# Editing a nanobody against ribonuclease P protein

The target is the ribonuclease P protein component from Planctomycetota, and the binder is a 117-residue nanobody.

Target sequence: MNDTIHTNTSLKKEQRLRKRKDFEKVFEEGTVFRCKNLNAYVLPNSLDFSRIGLVTGKKVGHAVERNRIRRLLRECFRLNKALLGPGLDVVLVAKKGFPTTFSGAEEEFKRLIGRLKIQRKSG

Starting design: QVQLQESGGGLVQPGGSLRLSCAASGSTSTIYLTGWYRQAPGKQRELVAAILIIGNTDYADSVKGRFTISRDNAKNTVYLQMNSLKPEDTAVYYCTADNARTGREYWGQGTQVTVSS

Backbone model:
């Protein structure tokens, strides 16, 4: 049997958190992982894939800077979602000082994912 | 496909030292995270130490300053140096690894560490 593992790097609309209720639930019930310039709130879901929500508050920068950071974080998620695995709703909150280069953003993203994976292996 | 083999466990007196090894074989070129977890009878499995491919490490608070994780990439082996061992360190120690490309999780069979007089 051909069990081809296809690493899909596209980011589909269903893989994005868009409803206010979904964000609120993750903030209220989720586990927080804090890194230098990025926090993640993580809540198990019942889906066979993970979803991402992005928050960039006004303190992070002007609209252009916030849009760039959102684009970087979507790209980080898109390229690295296999590491995250399925079954999680994740809200990423960028903090003041978050990198505006892809390499910097990916390093912070991977460190955060590493901490999440470390915790998921406990129990 | 990856196989992990732990070694180096055994019986040791309090205050003693052991060095655990975890040798990885198979398709190891894309391993992202390696580490050690432990499980004592009747308790949940818990982190001991982990090291990411980018080099950062994480330790359980209960072992900081006593245990050191290290990696020899040429041998595809991860080590856990355990110093100043205590009876509460008694557990089965498991090596684990994650594939960076697929997210696949691998575990060894475990090695027993017993700290007792």
């Amino acid at each position: 049997m051909n069990d081809t593992i296809h690493t899909n790097t596209s980011l589909k609309k269903e893989q994005r958190l868009r409803k206010r209720k979904d964000f609120e639930k993750v903030f209220e019930e989720g586990t927080v992982f804090r890194c230098k310039n990025l926090n993640a709130y993580v809540l198990p879901n019942s889906l066979d894939f993970s979803r991402i929500g992005l928050v960039t508050g006004k303190k992070v920068g002007h609209a252009v800077e916030r849009n760039r950071i959102r684009r970087l974080l979507r790209e980080c998620f898109r390229l690295n979602k296999a590491l995250l695995g399925p079954g999680l709703d994740v809200v990423l909150v960028a903090k003041k000082g978050f990198p505006t280069t892809f390499s910097g953003a990916e390093e912070e993203f991977k460190r955060l994912i590493g901490r999440l994976k470390i915790q998921r292996k406990s129990g | 496909q990856v196989q992990l083999q732990e070694s180096g466990g055994g019986l040791v007196q309090p205050g003693g030292s052991l060095r655990l090894s975890c040798a990885a074989s198979g398709s190891t070129s894309t391993i992202y995270l390696t580490g050690w977890y432990r499980q004592a009878p009747g308790k949940q499995r818990e982190l001991v130490a982990a090291i990411l491919i980018i080099g950062n490490t994480d330790y359980a608070d209960s072992v900081k300053g006593r245990f050191t994780i290290s990696r020899d990439n040429a041998k595809n082996t991860v080590y856990l140096q355990m110093n100043s061992l205590k009876p509460e360190d008694t557990a089965v120690y498991y090596c684990t690894a994650d594939n960076a490309r697929t997210g696949r999780e691998y575990w060894g069979q475990g090695t027993q560490v017993t700290v007792s007089s």

Numbering is sequential along each chain, with no antibody scheme applied. Every structure and every effect on binding here comes from computation, not experiment.

The nanobody sits against the target's C-terminal helix and tail. Its Tyr32, in CDR1, touches target Leu83 and Lys110, while CDR2 covers target Arg111, Gly114 and Ile118. CDR3 meets target Lys117 and Lys121, and framework residues Tyr37 and Arg45 hydrogen-bond to the target's backbone toward the chain's end.

## Step 1: D98T

The binder's Asp98, in CDR3, packs against target Lys117 and forms salt bridges with it and Lys121. With D98T, predicted affinity falls sharply, and the starting design remains the running best.

No reliable pose emerges, so there are no new contacts to inspect. Threonine can hydrogen-bond but has no charge to offer the lysines, which probably explains the loss.

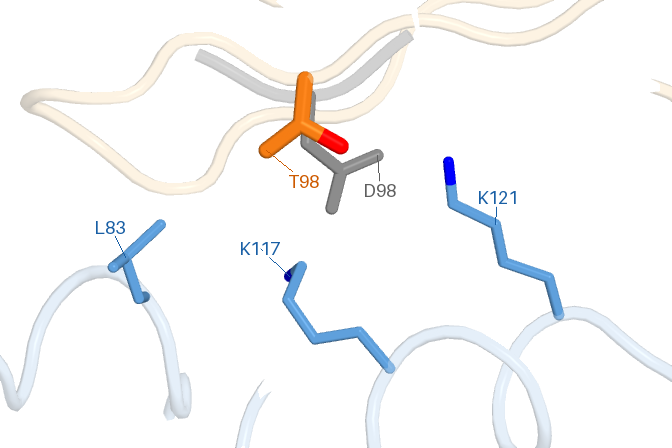
D98T beside target Leu83, Lys117 and Lys121, with the old side chain gray, the new one orange and target residues blue. Dashes in these pictures mark polar contacts in a single prediction; the discussion ignores those that don't recur across predictions.

## Step 2: L52D

Here we examine L52D, in CDR2, where the binder's leucine rests on target Gly114. Predicted binding is greatly diminished.

The variant cannot be placed with confidence. Glycine leaves a bare patch on a helix that a nonpolar side chain can cover, and burying a carboxylate there would likely be costly.

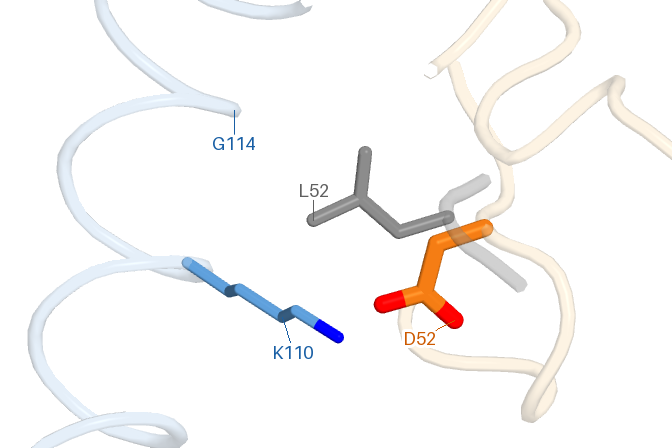
L52D with target Lys110 and Gly114.

## Step 3: D98N

D98N puts an amide in place of the binder carboxylate that pairs with target Lys117 and Lys121. The model says this severely weakens the interface.

Again there is no trustworthy pose. Asparagine is nearly the same shape as aspartate, so together with D98T this points to negative charge as the thing that matters.

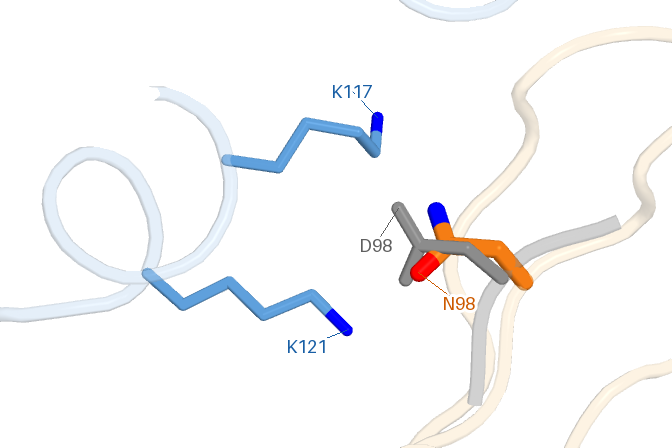
D98N with target Lys117 and Lys121.

## Step 4: A97M

Next is A97M, at a CDR3 alanine that only grazes target Lys121. The computed verdict is a much improved binder, and it becomes the running best.

Met97 makes no consistent contact with the target. However, the binder's Tyr32 now packs on target Gly114 and Lys117 and hydrogen-bonds to the Gly114 backbone. The effect looks indirect: methionine may fill space within the nanobody and settle CDR1 against the helix.

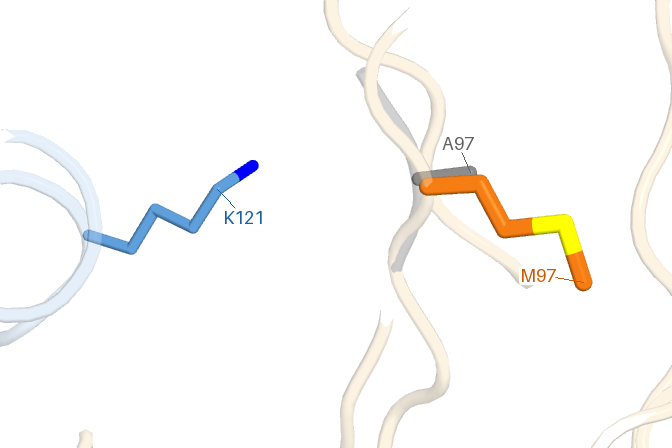
A97M with target Lys121.

## Step 5: L52Q

In the running best, the binder's Leu52 lies against target Arg111 and Gly114. Following L52Q, the target is expected to be bound far less well.

No convincing pose is found. Glutamine is neutral, so charge alone cannot account for both substitutions here. More likely, this patch favors a nonpolar cover.

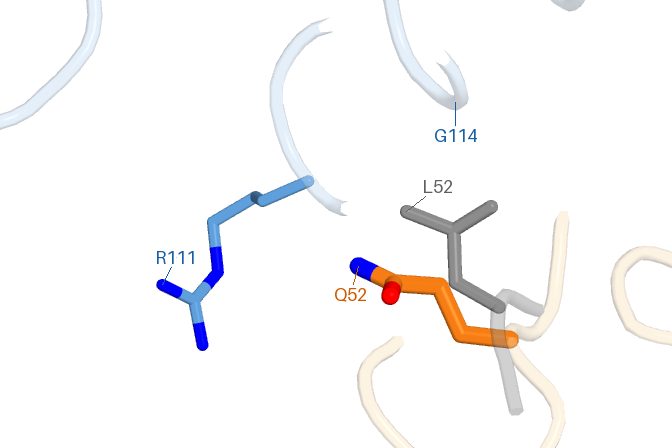
L52Q with target Arg111 and Gly114.

## Step 6: Y32F

Y32F removes the hydroxyl from a binder tyrosine that packs on target Leu83, Lys110, Ile113, Gly114 and Lys117 and hydrogen-bonds to the backbone of Lys110 and Gly114. The prediction is a better binder than the running best, so the edit joins A97M.

Phe32 keeps the same packing partners without the hydrogen bonds. Those bonds may never have repaid the cost of stripping water from the hydroxyl, and a plain ring suits a site lined by leucine, isoleucine and the hydrocarbon stems of lysines.

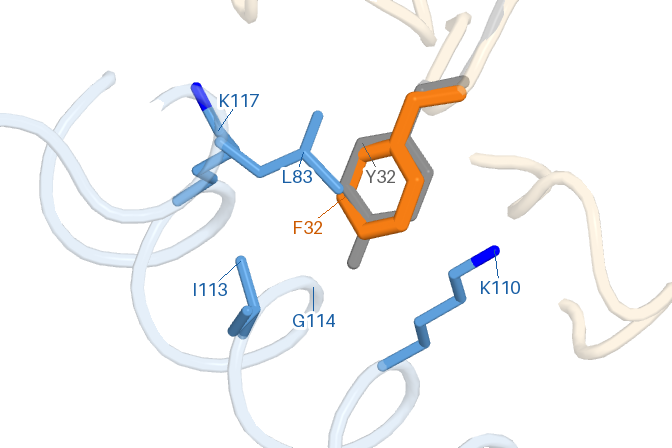
Y32F among target Leu83, Lys110, Ile113, Gly114 and Lys117.

## Step 7: D58T

The binder's Asp58, in CDR2, just brushes target Ile118. With D58T, modelled affinity stays about where it was, and the edit is not carried forward.

Thr58 is similarly peripheral, although the binder's Ile54 picks up a contact with target Lys110. The charge at position 58 appears dispensable.

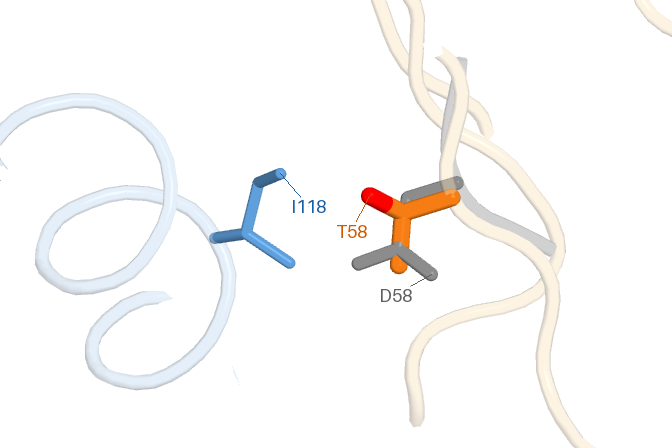
D58T with target Ile118.

## Step 8: I54W

Now consider I54W, where the binder's CDR2 isoleucine packs on target Glu107 and Arg111. Predicted binding is enhanced, and Trp54 joins Phe32 and Met97 in the running best.

The tryptophan keeps those partners and also reaches Lys110, while the binder's Leu52 gains contact with target Ile118. A broad indole can lie across long charged side chains, and may add cation–π attraction with lysine or arginine.

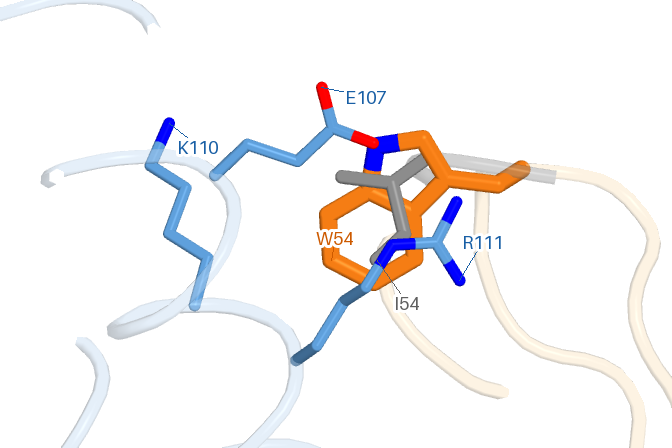
I54W with target Glu107, Lys110 and Arg111.

## Step 9: F32R

F32R replaces the binder ring nestled among target Leu83, Lys110, Ile113, Gly114 and Lys117. According to the model, the interface weakens drastically.

The variant has no dependable pose. Arginine would bring positive charge into a largely nonpolar site flanked by lysines, so burial and repulsion probably both count against it.

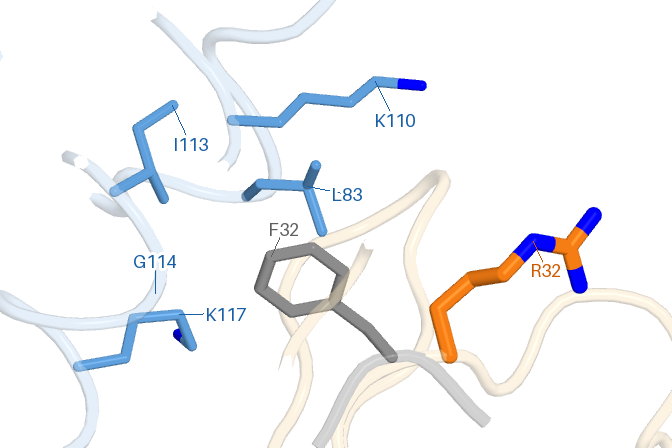
F32R among target Leu83, Lys110, Ile113, Gly114 and Lys117.

## Step 10: L33I

L33I reshapes a CDR1 leucine that, in the running best, packs on target Lys117, Ile118 and Lys121. The computed verdict is an impaired binder, so leucine stays.

Ile33 touches Gly114, Lys117 and Ile118 but misses Lys121, which also loses its salt bridge to the binder's Glu105. New contacts from binder Asn56 to target Arg111 and binder Asp98 to target Lys117 do not compensate. Isoleucine branches closer to the backbone, which may leave Lys121 less well supported.

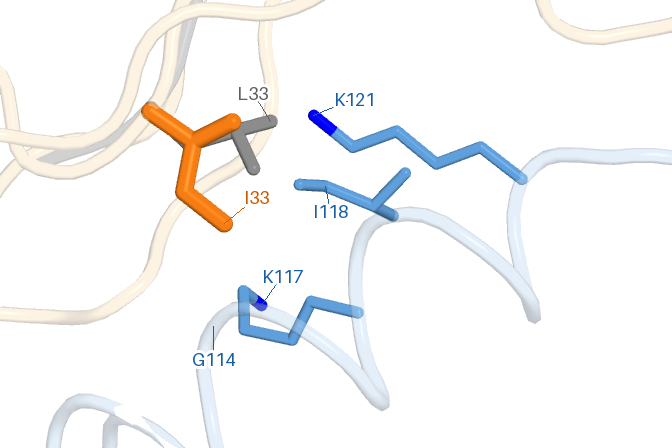
L33I with target Gly114, Lys117, Ile118 and Lys121.

## Step 11: T96S

The binder's Thr96, in CDR3, both packs on and hydrogen-bonds to target Lys121. After T96S, the target is predicted to be held less well than by the running best.

Serine keeps the hydrogen bond but loses the packing. Lys121 also parts from binder Leu33 and loses the Glu105 salt bridge, and binder Leu52 leaves target Ile118, although the Asn56 hydrogen bond to target Arg111 appears again. Threonine's methyl group seems to help position the lysine for its other partners.

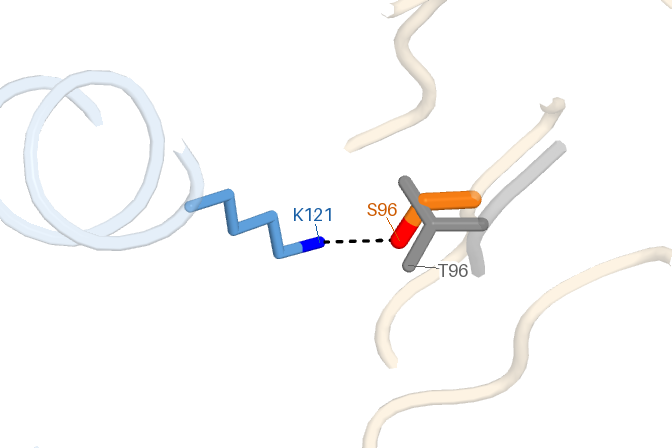
T96S with target Lys121.

## Step 12: L33S

L33S puts a small polar residue where the binder's leucine spans target Lys117, Ile118 and Lys121. This is likely, by the model, a far poorer binder than the running best.

Ser33 hardly reaches Lys121 and leaves the others uncovered. The binder's Asp98 now packs on Lys117 but loses its salt bridge to it, and binder Asn56 again bonds to target Arg111. Removing nonpolar bulk probably opens a gap in the middle of the interface.

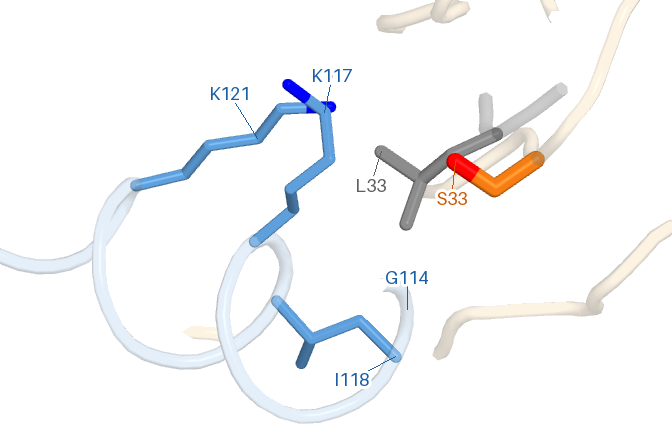
L33S with target Gly114, Lys117, Ile118 and Lys121.

## Step 13: A50W

The binder's Ala50, in CDR2, packs on target Ile118. With A50W, computed affinity drops steeply.

The model settles on no clear pose. If a methyl group already reaches Ile118, there is probably no room for an indole.

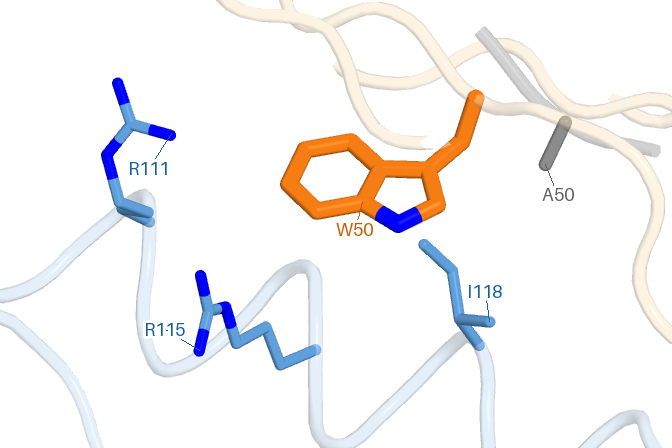
A50W with target Arg111, Arg115 and Ile118.

## Step 14: D58G

D58G removes the binder side chain that skims target Ile118. Modelled binding is strongly diminished.

No credible pose results, and so light a contact does not explain why. Since threonine is tolerated here, one possibility is that glycine's flexibility loosens the strand leading out of CDR2.

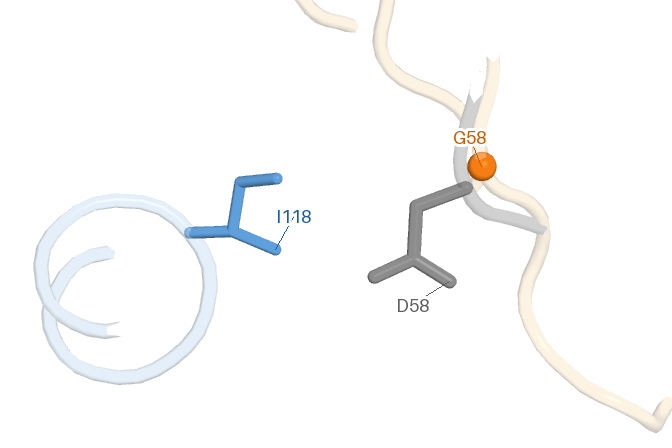
D58G with target Ile118.

## Step 15: F32N

F32N swaps a small amide for the binder ring that contacts target Leu83, Lys110, Ile113, Gly114 and Lys117. The model predicts a much weaker interface.

The variant's placement is uncertain. Asparagine is probably too short and polar to fill this site. Among the residues tried here, the aromatics fare best, led by the less polar one.

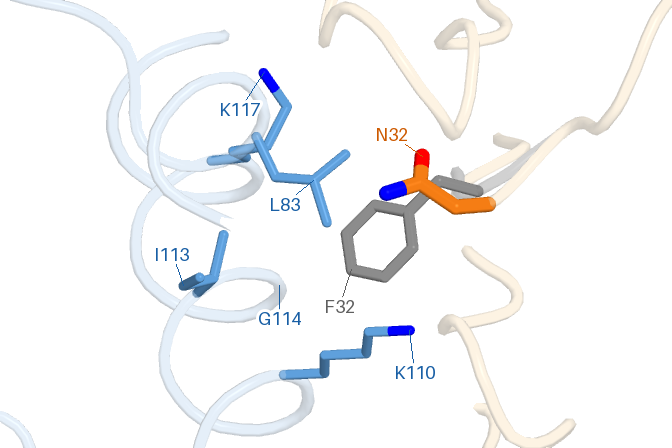
F32N among target Leu83, Lys110, Ile113, Gly114 and Lys117.

## Step 16: L33Q

L33Q introduces a longer, polar side chain where the binder's leucine meets target Lys117, Ile118 and Lys121. The predicted verdict is a badly impaired binder.

Gln33 turns to target Gly114, packing there and hydrogen-bonding to its backbone, and abandons leucine's partners. Lys121 loses its hydrogen bond to binder Thr96 and its salt bridge to binder Glu105, while Asn56 and Asp98 gain the same contacts as in L33I. The new interactions apparently cannot replace well-fitted nonpolar packing.

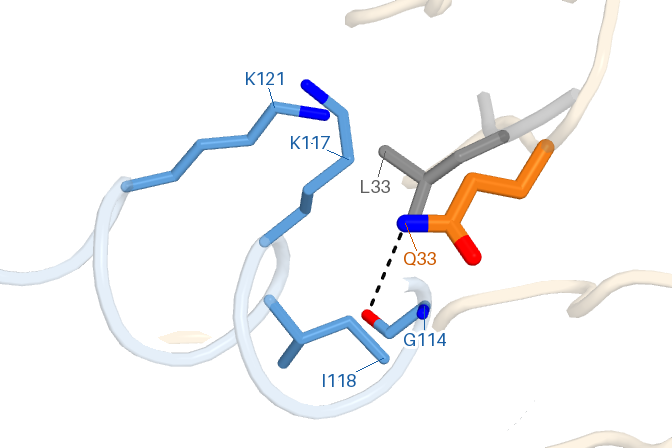
L33Q with target Gly114, Lys117, Ile118 and Lys121.

## The best design and what the target wants

The overall best comes from step 8 and carries Y32F, I54W and A97M. It is predicted to bind far better than the start, with a confidently modelled interface.

Final design: QVQLQESGGGLVQPGGSLRLSCAASGSTSTIFLTGWYRQAPGKQRELVAAILIWGNTDYADSVKGRFTISRDNAKNTVYLQMNSLKPEDTAVYYCTMDNARTGREYWGQGTQVTVSS

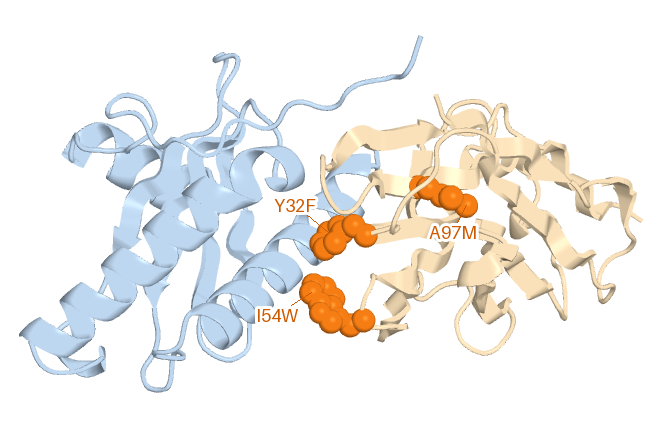
The whole final complex, with the target pale blue, the binder pale orange and side chains that differ from the start as orange spheres.

The predictions favor nonpolar coverage of the target's C-terminal helix. That means binder Phe32 against target Leu83 and Ile113, binder Leu33 across target Lys117, Ile118 and Lys121, and binder Leu52 over target Gly114. Binder position 54 benefits from a large aromatic beside target Glu107, Lys110 and Arg111, whereas position 50 appears to need a small residue against Ile118.

The target's Lys117 and Lys121 favor a negative charge at binder position 98, with binder Thr96 and Glu105 also holding Lys121. Methionine at binder position 97 seems to help indirectly. The framework's hydrogen bonds to the target backbone persist, but no edit tests them.

The predictions argue against polar or charged replacements at binder positions 32, 33 and 52, neutralizing Asp98, bulk at 50 and glycine at 58. Even conservative changes at Leu33 and Thr96 carry a predicted cost, so shape appears to matter here alongside chemistry.